# Mutating a minibinder against ferredoxin

The target is ferredoxin from Cyanobacteriota.

Target sequence: MPHTIVTETCEGVADCVEACPVACIHPGDGKNTIGTDWYWIDFATCIDCGICLQVCPVEGAILPEERPDLQKSPA

Starting binder: SDEKIKAVVDIIKDVLKENGVTVYDASVDPDEERNRFSVTIVTSVGDLTFDMSNREKSIAPENVRLVAKVAVKILKKKAAG

Computed backbone of the complex, before any changes:
Amino acid sequence: MPHTIVTETCEGVADCVEACPVACIHPGDGKNTIGTDWYWIDFATCIDCGICLQVCPVEGAILPEERPDLQKSPA
Amino acid sequence: SDEKIKAVVDIIKDVLKENGVTVYDASVDPDEERNRFSVTIVTSVGDLTFDMSNREKSIAPENVRLVAKVAVKILKKKAAG
């Protein structure tokens, strides 16, 4: 299963973007509800390696499961 | 299969050796119920654990090599302090 970046928990730390071996993590439009930048995972490109989860310093921002319902641009 | 998992382990070892990391041991812990497996590599610079999917793209040699290169970069960064 691809990993998910939880939009509302992401704090704009781009460590996951830099670390992704297949570059499947991209910047989201605007700010999330807590007012920070956010990133999202292209599930089709993700290879389930788990490196993004390992490098992210924000607890709960990345889940080891596909949750497209949690990876949505806030209005 | 065991043959594909062995190939993954061998690729990881090769990448580590190419990057000057000595491998002391490697073990595999399969989780067939989730179609995943974990590989633990004991190295001169610390232990590496890879939690991987058995999906074809996840275990493709080119992708395994990319994952191993990133992991070795992270491990060396931690070891450097």

All structures and binding changes here are computed predictions, not measurements.

## Trial 1: D2E+A26V+M52F+L66K

The binder's Asp2 and Ala26 make no lasting contact, while Met52 grazes target Asp48 and Leu66 grazes target Pro21 and Val22. What happens to binding when all four change?

Predicted binding stays put, so the starting design remains the running best. Lys66 settles against target Pro21 to no evident benefit, and the other three positions behave as before.

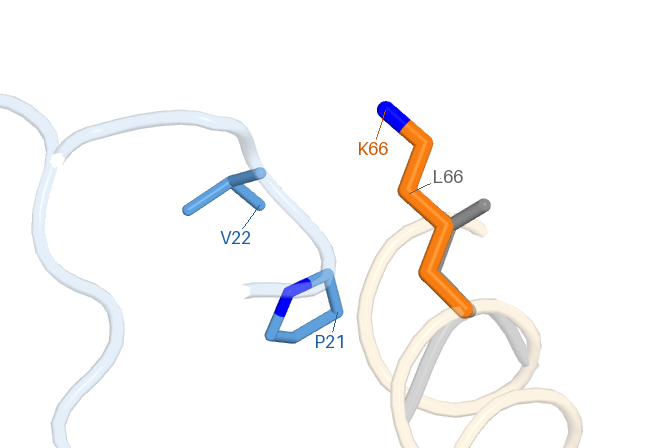
L66K beside target Pro21 and Val22, with the old side chain gray, the new one orange and target residues blue. Throughout, dashed lines are the polar contacts of just the one model drawn; the text follows the consensus of the predictions, so the two can differ.

## Trial 2: I59T

Ile59, in the binder's second helix, has no stable partner on the target. Does threonine raise affinity, lower it or leave it alone?

The prediction is neutral, and the mutation is dropped. Thr59 has no partner either, which may explain the tie, although binder Val70 picks up target Ala19.

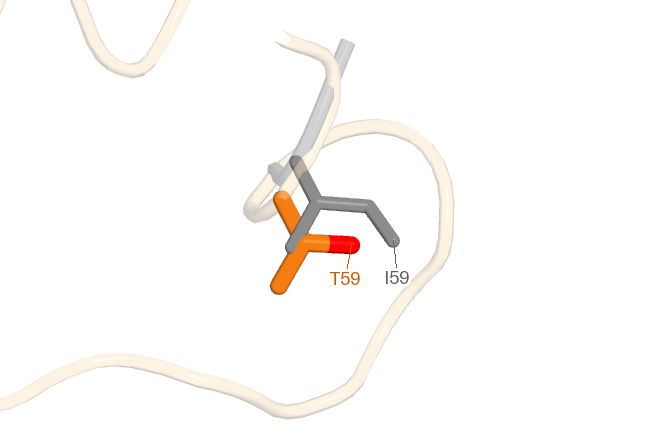
I59T, with no target residue near enough to show.

## Trial 3: M52L+K57L

Binder Met52 brushes target Asp48, and Lys57 hydrogen-bonds to the target backbone at Ala44 and Cys46. Is leucine at both positions enhancing, neutral or detrimental?

Its computed effect is neutral, so the running best stands. Leu52 still brushes Asp48, while Leu57 leans on target Ile47. That hydrophobic contact may offset the lost hydrogen bonds.

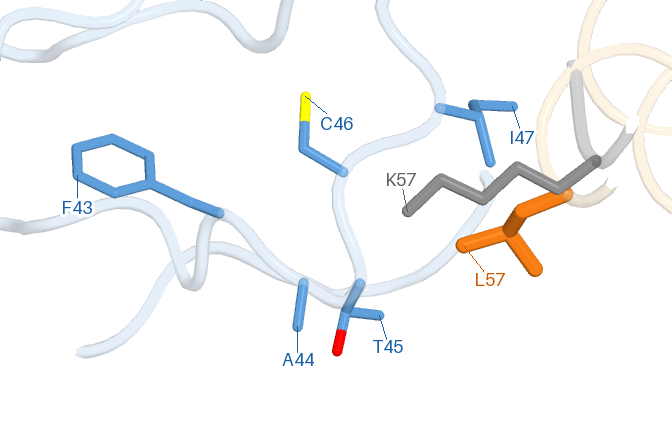
K57L alongside target residues Phe43 through Ile47.

## Trial 4: S53G+I59T+V67I+V70S

Binder Ser53 rests on target Asp48, and Ile59 has no partner. In the third helix, Val67 meets target Pro21, Ile47 and Cys49, and Val70 meets target Pro21 and Ile51. Does binding drop with these mutations?

No, predicted binding climbs, and this becomes the running best. Gly53 makes a backbone-to-backbone hydrogen bond with target Asp48, Ile67 adds target Ile51 to valine's contacts, and Ser70 hydrogen-bonds to the backbone of target Ala19. Binder Leu48, Phe50 and Met52 also settle onto target Gln54, Ile51 and Cys49, respectively. Smaller residues at 53 and 70 may allow a closer fit, but no single mutation can take the credit.

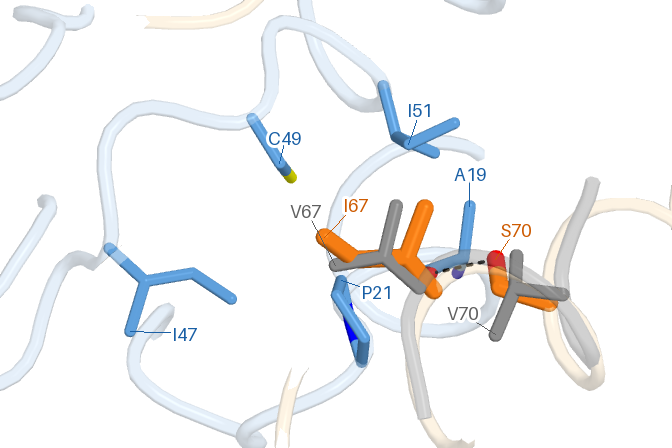
V67I and V70S against target Ala19, Pro21, Ile47, Cys49 and Ile51.

## Trial 5: R36H+K57F+L66I+K77N

Binder Arg36 and Lys77 form salt bridges with target Asp48 and Glu18, respectively. Lys57 bonds to the target backbone at Ala44 and Cys46 and touches its Ile47, while Leu66 covers target Pro21. Would this variant be preferred over the running best?

No, the running best is predicted to bind far better. The variant cannot be placed reliably on the target, so its contacts are unknown. Removing three positive charges that face an acidic protein is a plausible cause.

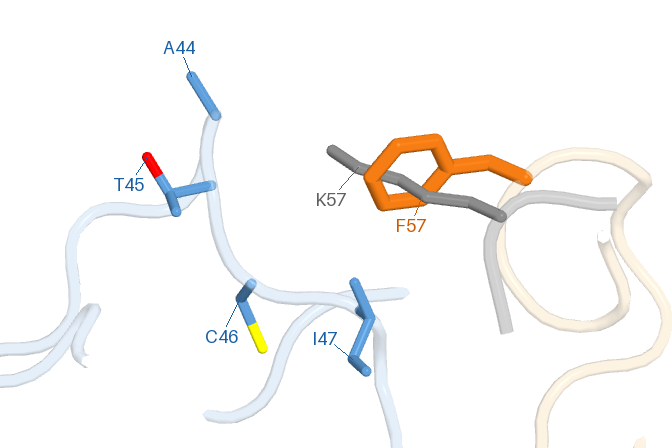
K57F near target Ala44, Thr45, Cys46 and Ile47.

## Trial 6: K78R

Lys78, late in the binder's third helix, has no lasting hold on the target. Does arginine make a better binder?

Yes, it is predicted to bind better and joins the running best. Arg78 hydrogen-bonds to target Gln54, probably helped by its longer reach and additional hydrogen-bond donors.

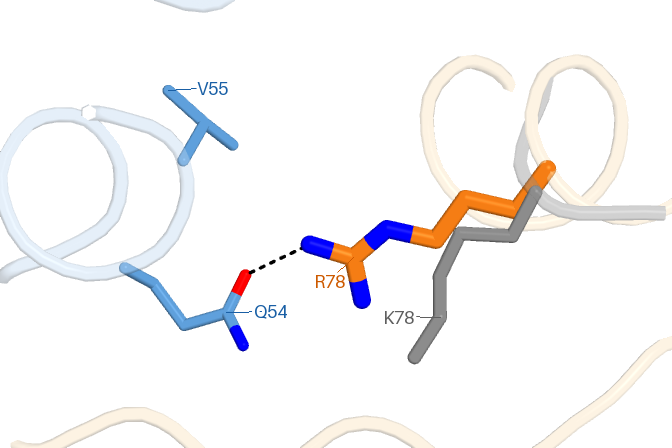
K78R with target Gln54 and Val55.

## Trial 7: S58N

Binder Ser58 hydrogen-bonds to the backbone of target Ile47. What happens with asparagine in its place?

Predicted binding decreases, so serine stays. Asn58 keeps the bond, and binder Lys77 gains a salt bridge to target Asp15, but binder Ile74 loses target Ile51. The larger residue may shift the binder at a cost to its packing.

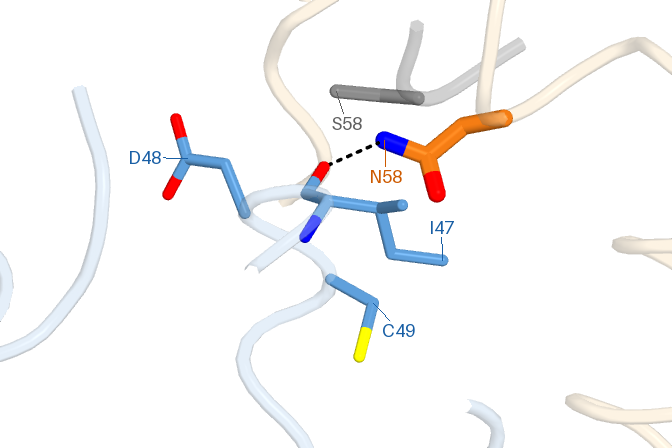
S58N next to target Ile47, Asp48 and Cys49.

## Trial 8: L48V+L66Y+S70V+I74L

Binder Leu48 touches target Gln54, Leu66 touches target Pro21, and Ile74 touches target Ile51 and Val55. Ser70 bonds to the target backbone at Ala19. Is this variant affinity-enhancing, affinity-reducing or neutral?

It sharply reduces predicted affinity and is discarded. No dependable binding arrangement emerges. Valine cannot make serine's side-chain hydrogen bond, and tyrosine may crowd Pro21, but the four effects cannot be separated.

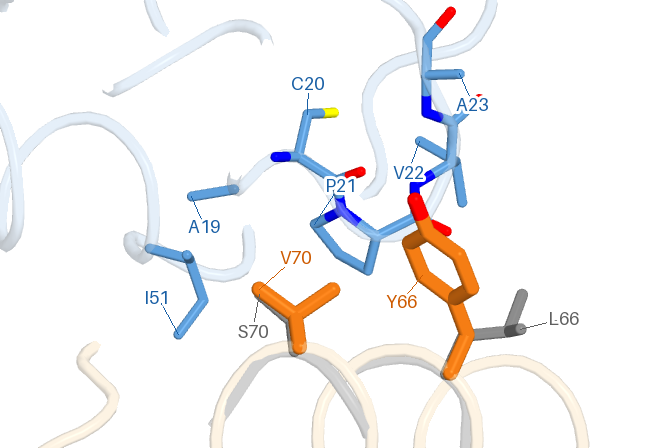
L66Y and S70V laid onto the earlier design's pose, with target Ala19 through Ala23 and Ile51.

## Trial 9: D51E

Asp51, in a binder loop, skims target Cys49 and Gly50. Does lengthening it to glutamate help, hurt or make no difference?

It helps modelled affinity and is carried forward. Glu51 only skims the same residues plus target Asp48. Binder Phe50 gains target Gln54, while binder Leu66 and Ile67 lose target Pro21. These contacts do not explain the gain.

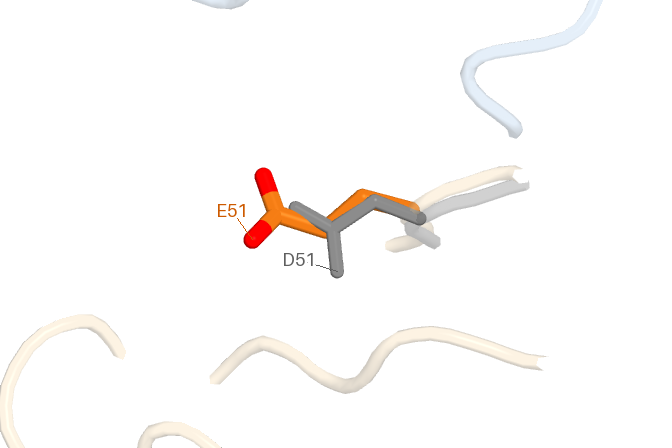
D51E, with no target residue close enough to draw.

## Trial 10: M52P+S58N

Binder Met52 lies against target Cys49, and Ser58 bonds to the backbone of target Ile47. Does replacing both weaken binding?

No, computed binding strengthens, and the pair enters the running best. Pro52 keeps the Cys49 contact, while Asn58 bonds to the target backbone at both Ile47 and Asp48 and also touches Cys49. Binder Leu66 and Ile67 regain target Pro21, though some other contacts lapse, including binder Ile74 with target Ile51.

S58N alone was a setback in trial 7. Proline may shape the loop to suit asparagine, but Glu51 has also arrived since then.

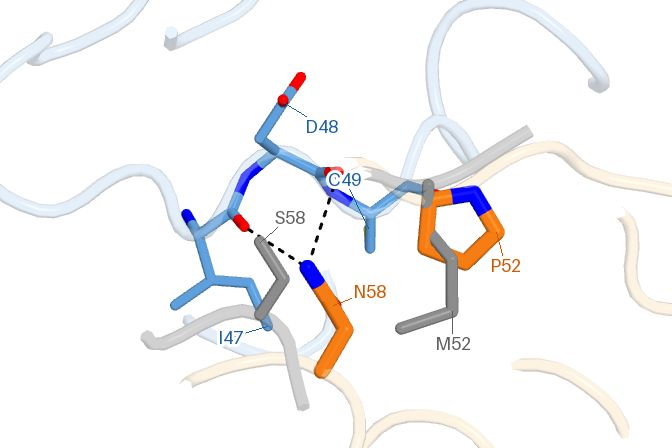
S58N and M52P around target Ile47, Asp48 and Cys49.

## Trial 11: F50W+K77R

Binder Phe50 sits on target Ile51, and Lys77 forms a salt bridge with target Glu18. Would larger side chains be preferred here?

No, the running best has far stronger predicted binding. Trp50 adds packing and a backbone hydrogen bond at target Cys49, and Arg77 pairs with both target Asp15 and Glu18. However, binder Leu48, Ile67 and Ser70 lose target Gln54, Ile47 and Pro21, respectively. The extra bulk may pry the rest of the interface loose.

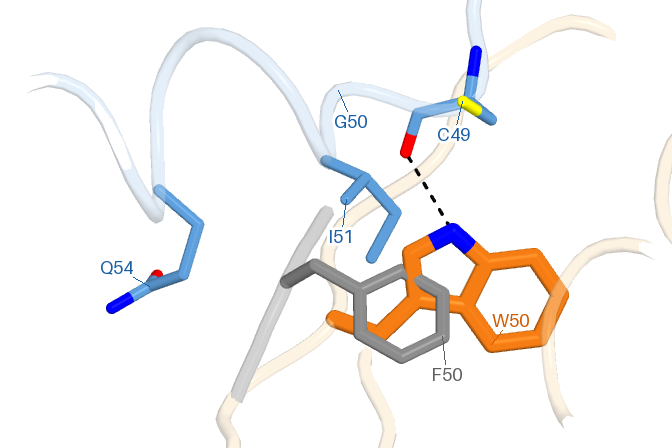
F50W among target Cys49, Gly50, Ile51 and Gln54.

## Trial 12: N54I

The binder's loop residue Asn54 only grazes target Ile47 and Asp48. Is the isoleucine version a better binder?

No, it is predicted to be far poorer, with no reliable placement on the target, and is dropped. Such faint contacts hardly explain the loss. Asparagine may support a loop shape that branched, hydrophobic isoleucine disfavors.

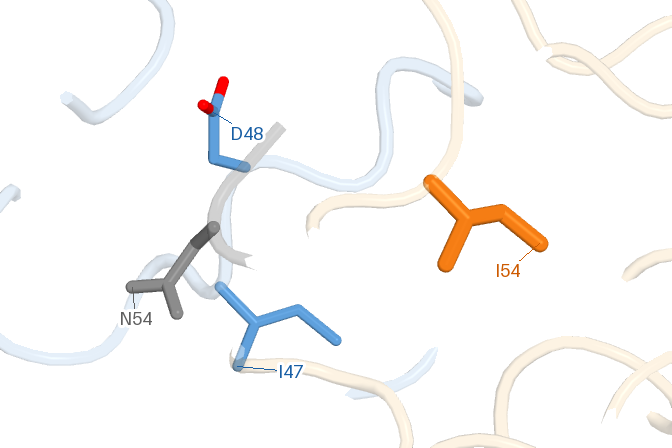
N54I overlaid on the earlier design's pose, near target Ile47 and Asp48.

## Trial 13: F50P+N58E+L66Y+R78K

Binder Phe50 and Leu66 rest on target Ile51 and Pro21, respectively. Asn58 bonds to the target backbone at Ile47 and Asp48, and Arg78 to target Gln54. What do these mutations do to binding?

Predicted binding falls steeply, with no trustworthy complex, and the running best is unchanged. Proline may disrupt the binder's third strand and glutamate may repel target Asp48, though neither is tested alone.

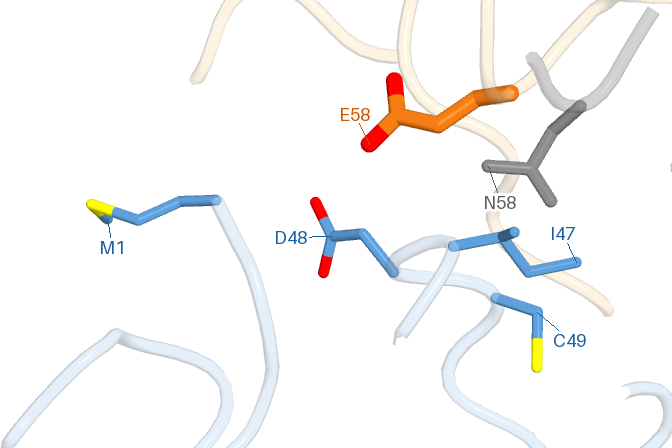
N58E with target Met1, Ile47, Asp48 and Cys49.

## Trial 14: E51D+P52M+N58S+I67V

Binder Glu51, Pro52 and Asn58 line the target loop from Ile47 to Gly50, while Ile67 touches target Pro21, Ile47, Cys49 and Ile51. Does restoring their starting residues raise, lower or preserve affinity?

It greatly lowers predicted affinity, so the running best holds. Ser58 keeps only its bond to target Ile47, and Val67 loses that residue. Binder Lys57 and Ile74 recover earlier contacts, apparently too little to compensate for undoing two accepted trials and shortening residue 67.

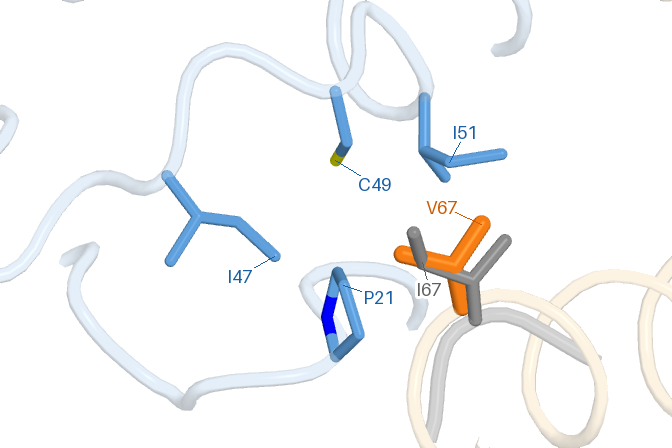
I67V facing target Pro21, Ile47, Cys49 and Ile51.

## Trial 15: I67V+R78A

Binder Ile67 fills that same hydrophobic patch, and Arg78 bonds to target Gln54. Is trimming both enhancing, neutral or detrimental?

It is strongly detrimental to modelled affinity and is not kept. Val67 loses target Ile47 and Ile51, and Ala78 has no stable contact. Binder Phe50, Pro52 and Gly53 also lose their holds, although Glu51 and Lys57 gain bonds to the target backbone. The loosening seems to spread beyond the mutated sites.

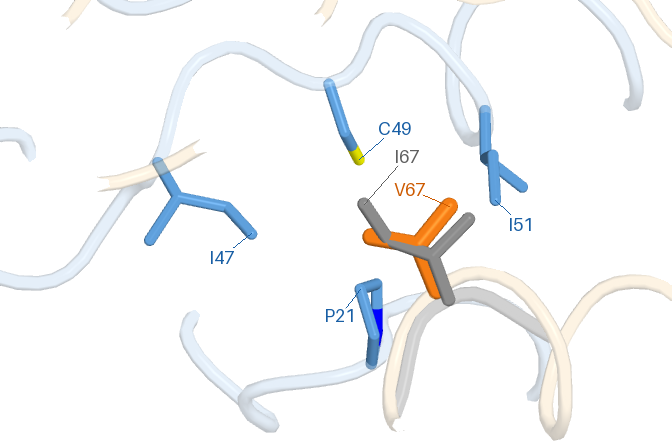
I67V amid target Pro21, Ile47, Cys49 and Ile51.

## Trial 16: A7S+V45D+N58S+I67A

Binder Ala7 and Val45 have no regular partners, whereas Asn58 grips the target backbone and Ile67 occupies the hydrophobic patch. Does binding drop when all four change?

Yes, predicted binding drops sharply, and the variant is set aside. Ser58 merely rests on target Asp48, and Ala67 scarcely reaches the patch. Those losses are likely contributors, though Ser7 and Asp45, still without partners, could affect the binder's fold.

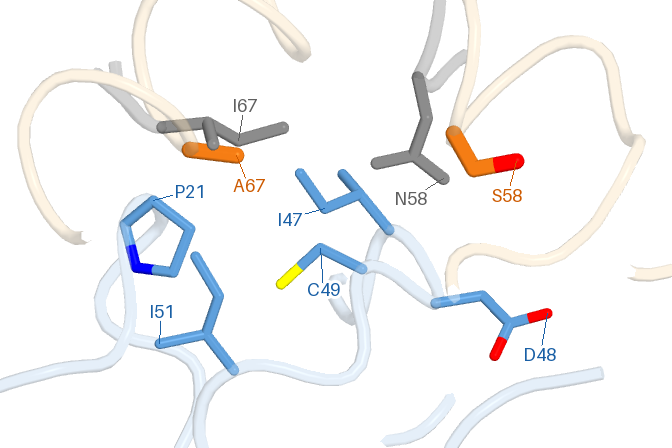
I67A and N58S with target Pro21, Ile47, Asp48, Cys49 and Ile51.

## The overall best: D51E+M52P+S53G+S58N+I59T+V67I+V70S+K78R

The design from trial 10 finishes on top, with far better predicted binding than the start.

Final binder: SDEKIKAVVDIIKDVLKENGVTVYDASVDPDEERNRFSVTIVTSVGDLTFEPGNREKNTAPENVRLIAKSAVKILKKRAAG

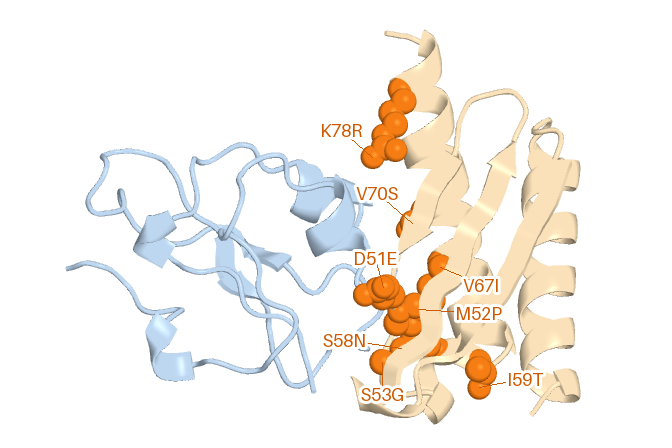
The final complex, with the target pale blue, the binder pale orange and side chains that differ from the start as orange spheres.

## What this ferredoxin wants from a binder

The predictions favor a hydrophobic center, with binder Ile67 spanning target Pro21, Ile47, Cys49 and Ile51, supported by binder Phe50, Leu66 and Ile74.

Around it, they favor hydrogen bonds to the target backbone from a glycine at binder position 53, a small polar serine at 70, and asparagine at 58 when Glu51 and Pro52 accompany it. Long, positive side chains suit the edges, where binder Arg36, Lys77 and Arg78 meet target Asp48, Glu18 and Gln54, respectively.

They disfavor isoleucine in place of binder Asn54, despite that residue's minimal contact. On the evidence of combined mutations only, they also argue against shrinking binder residue 67, stripping positive charges, or placing tryptophan or proline at 50, glutamate at 58 or tyrosine at 66.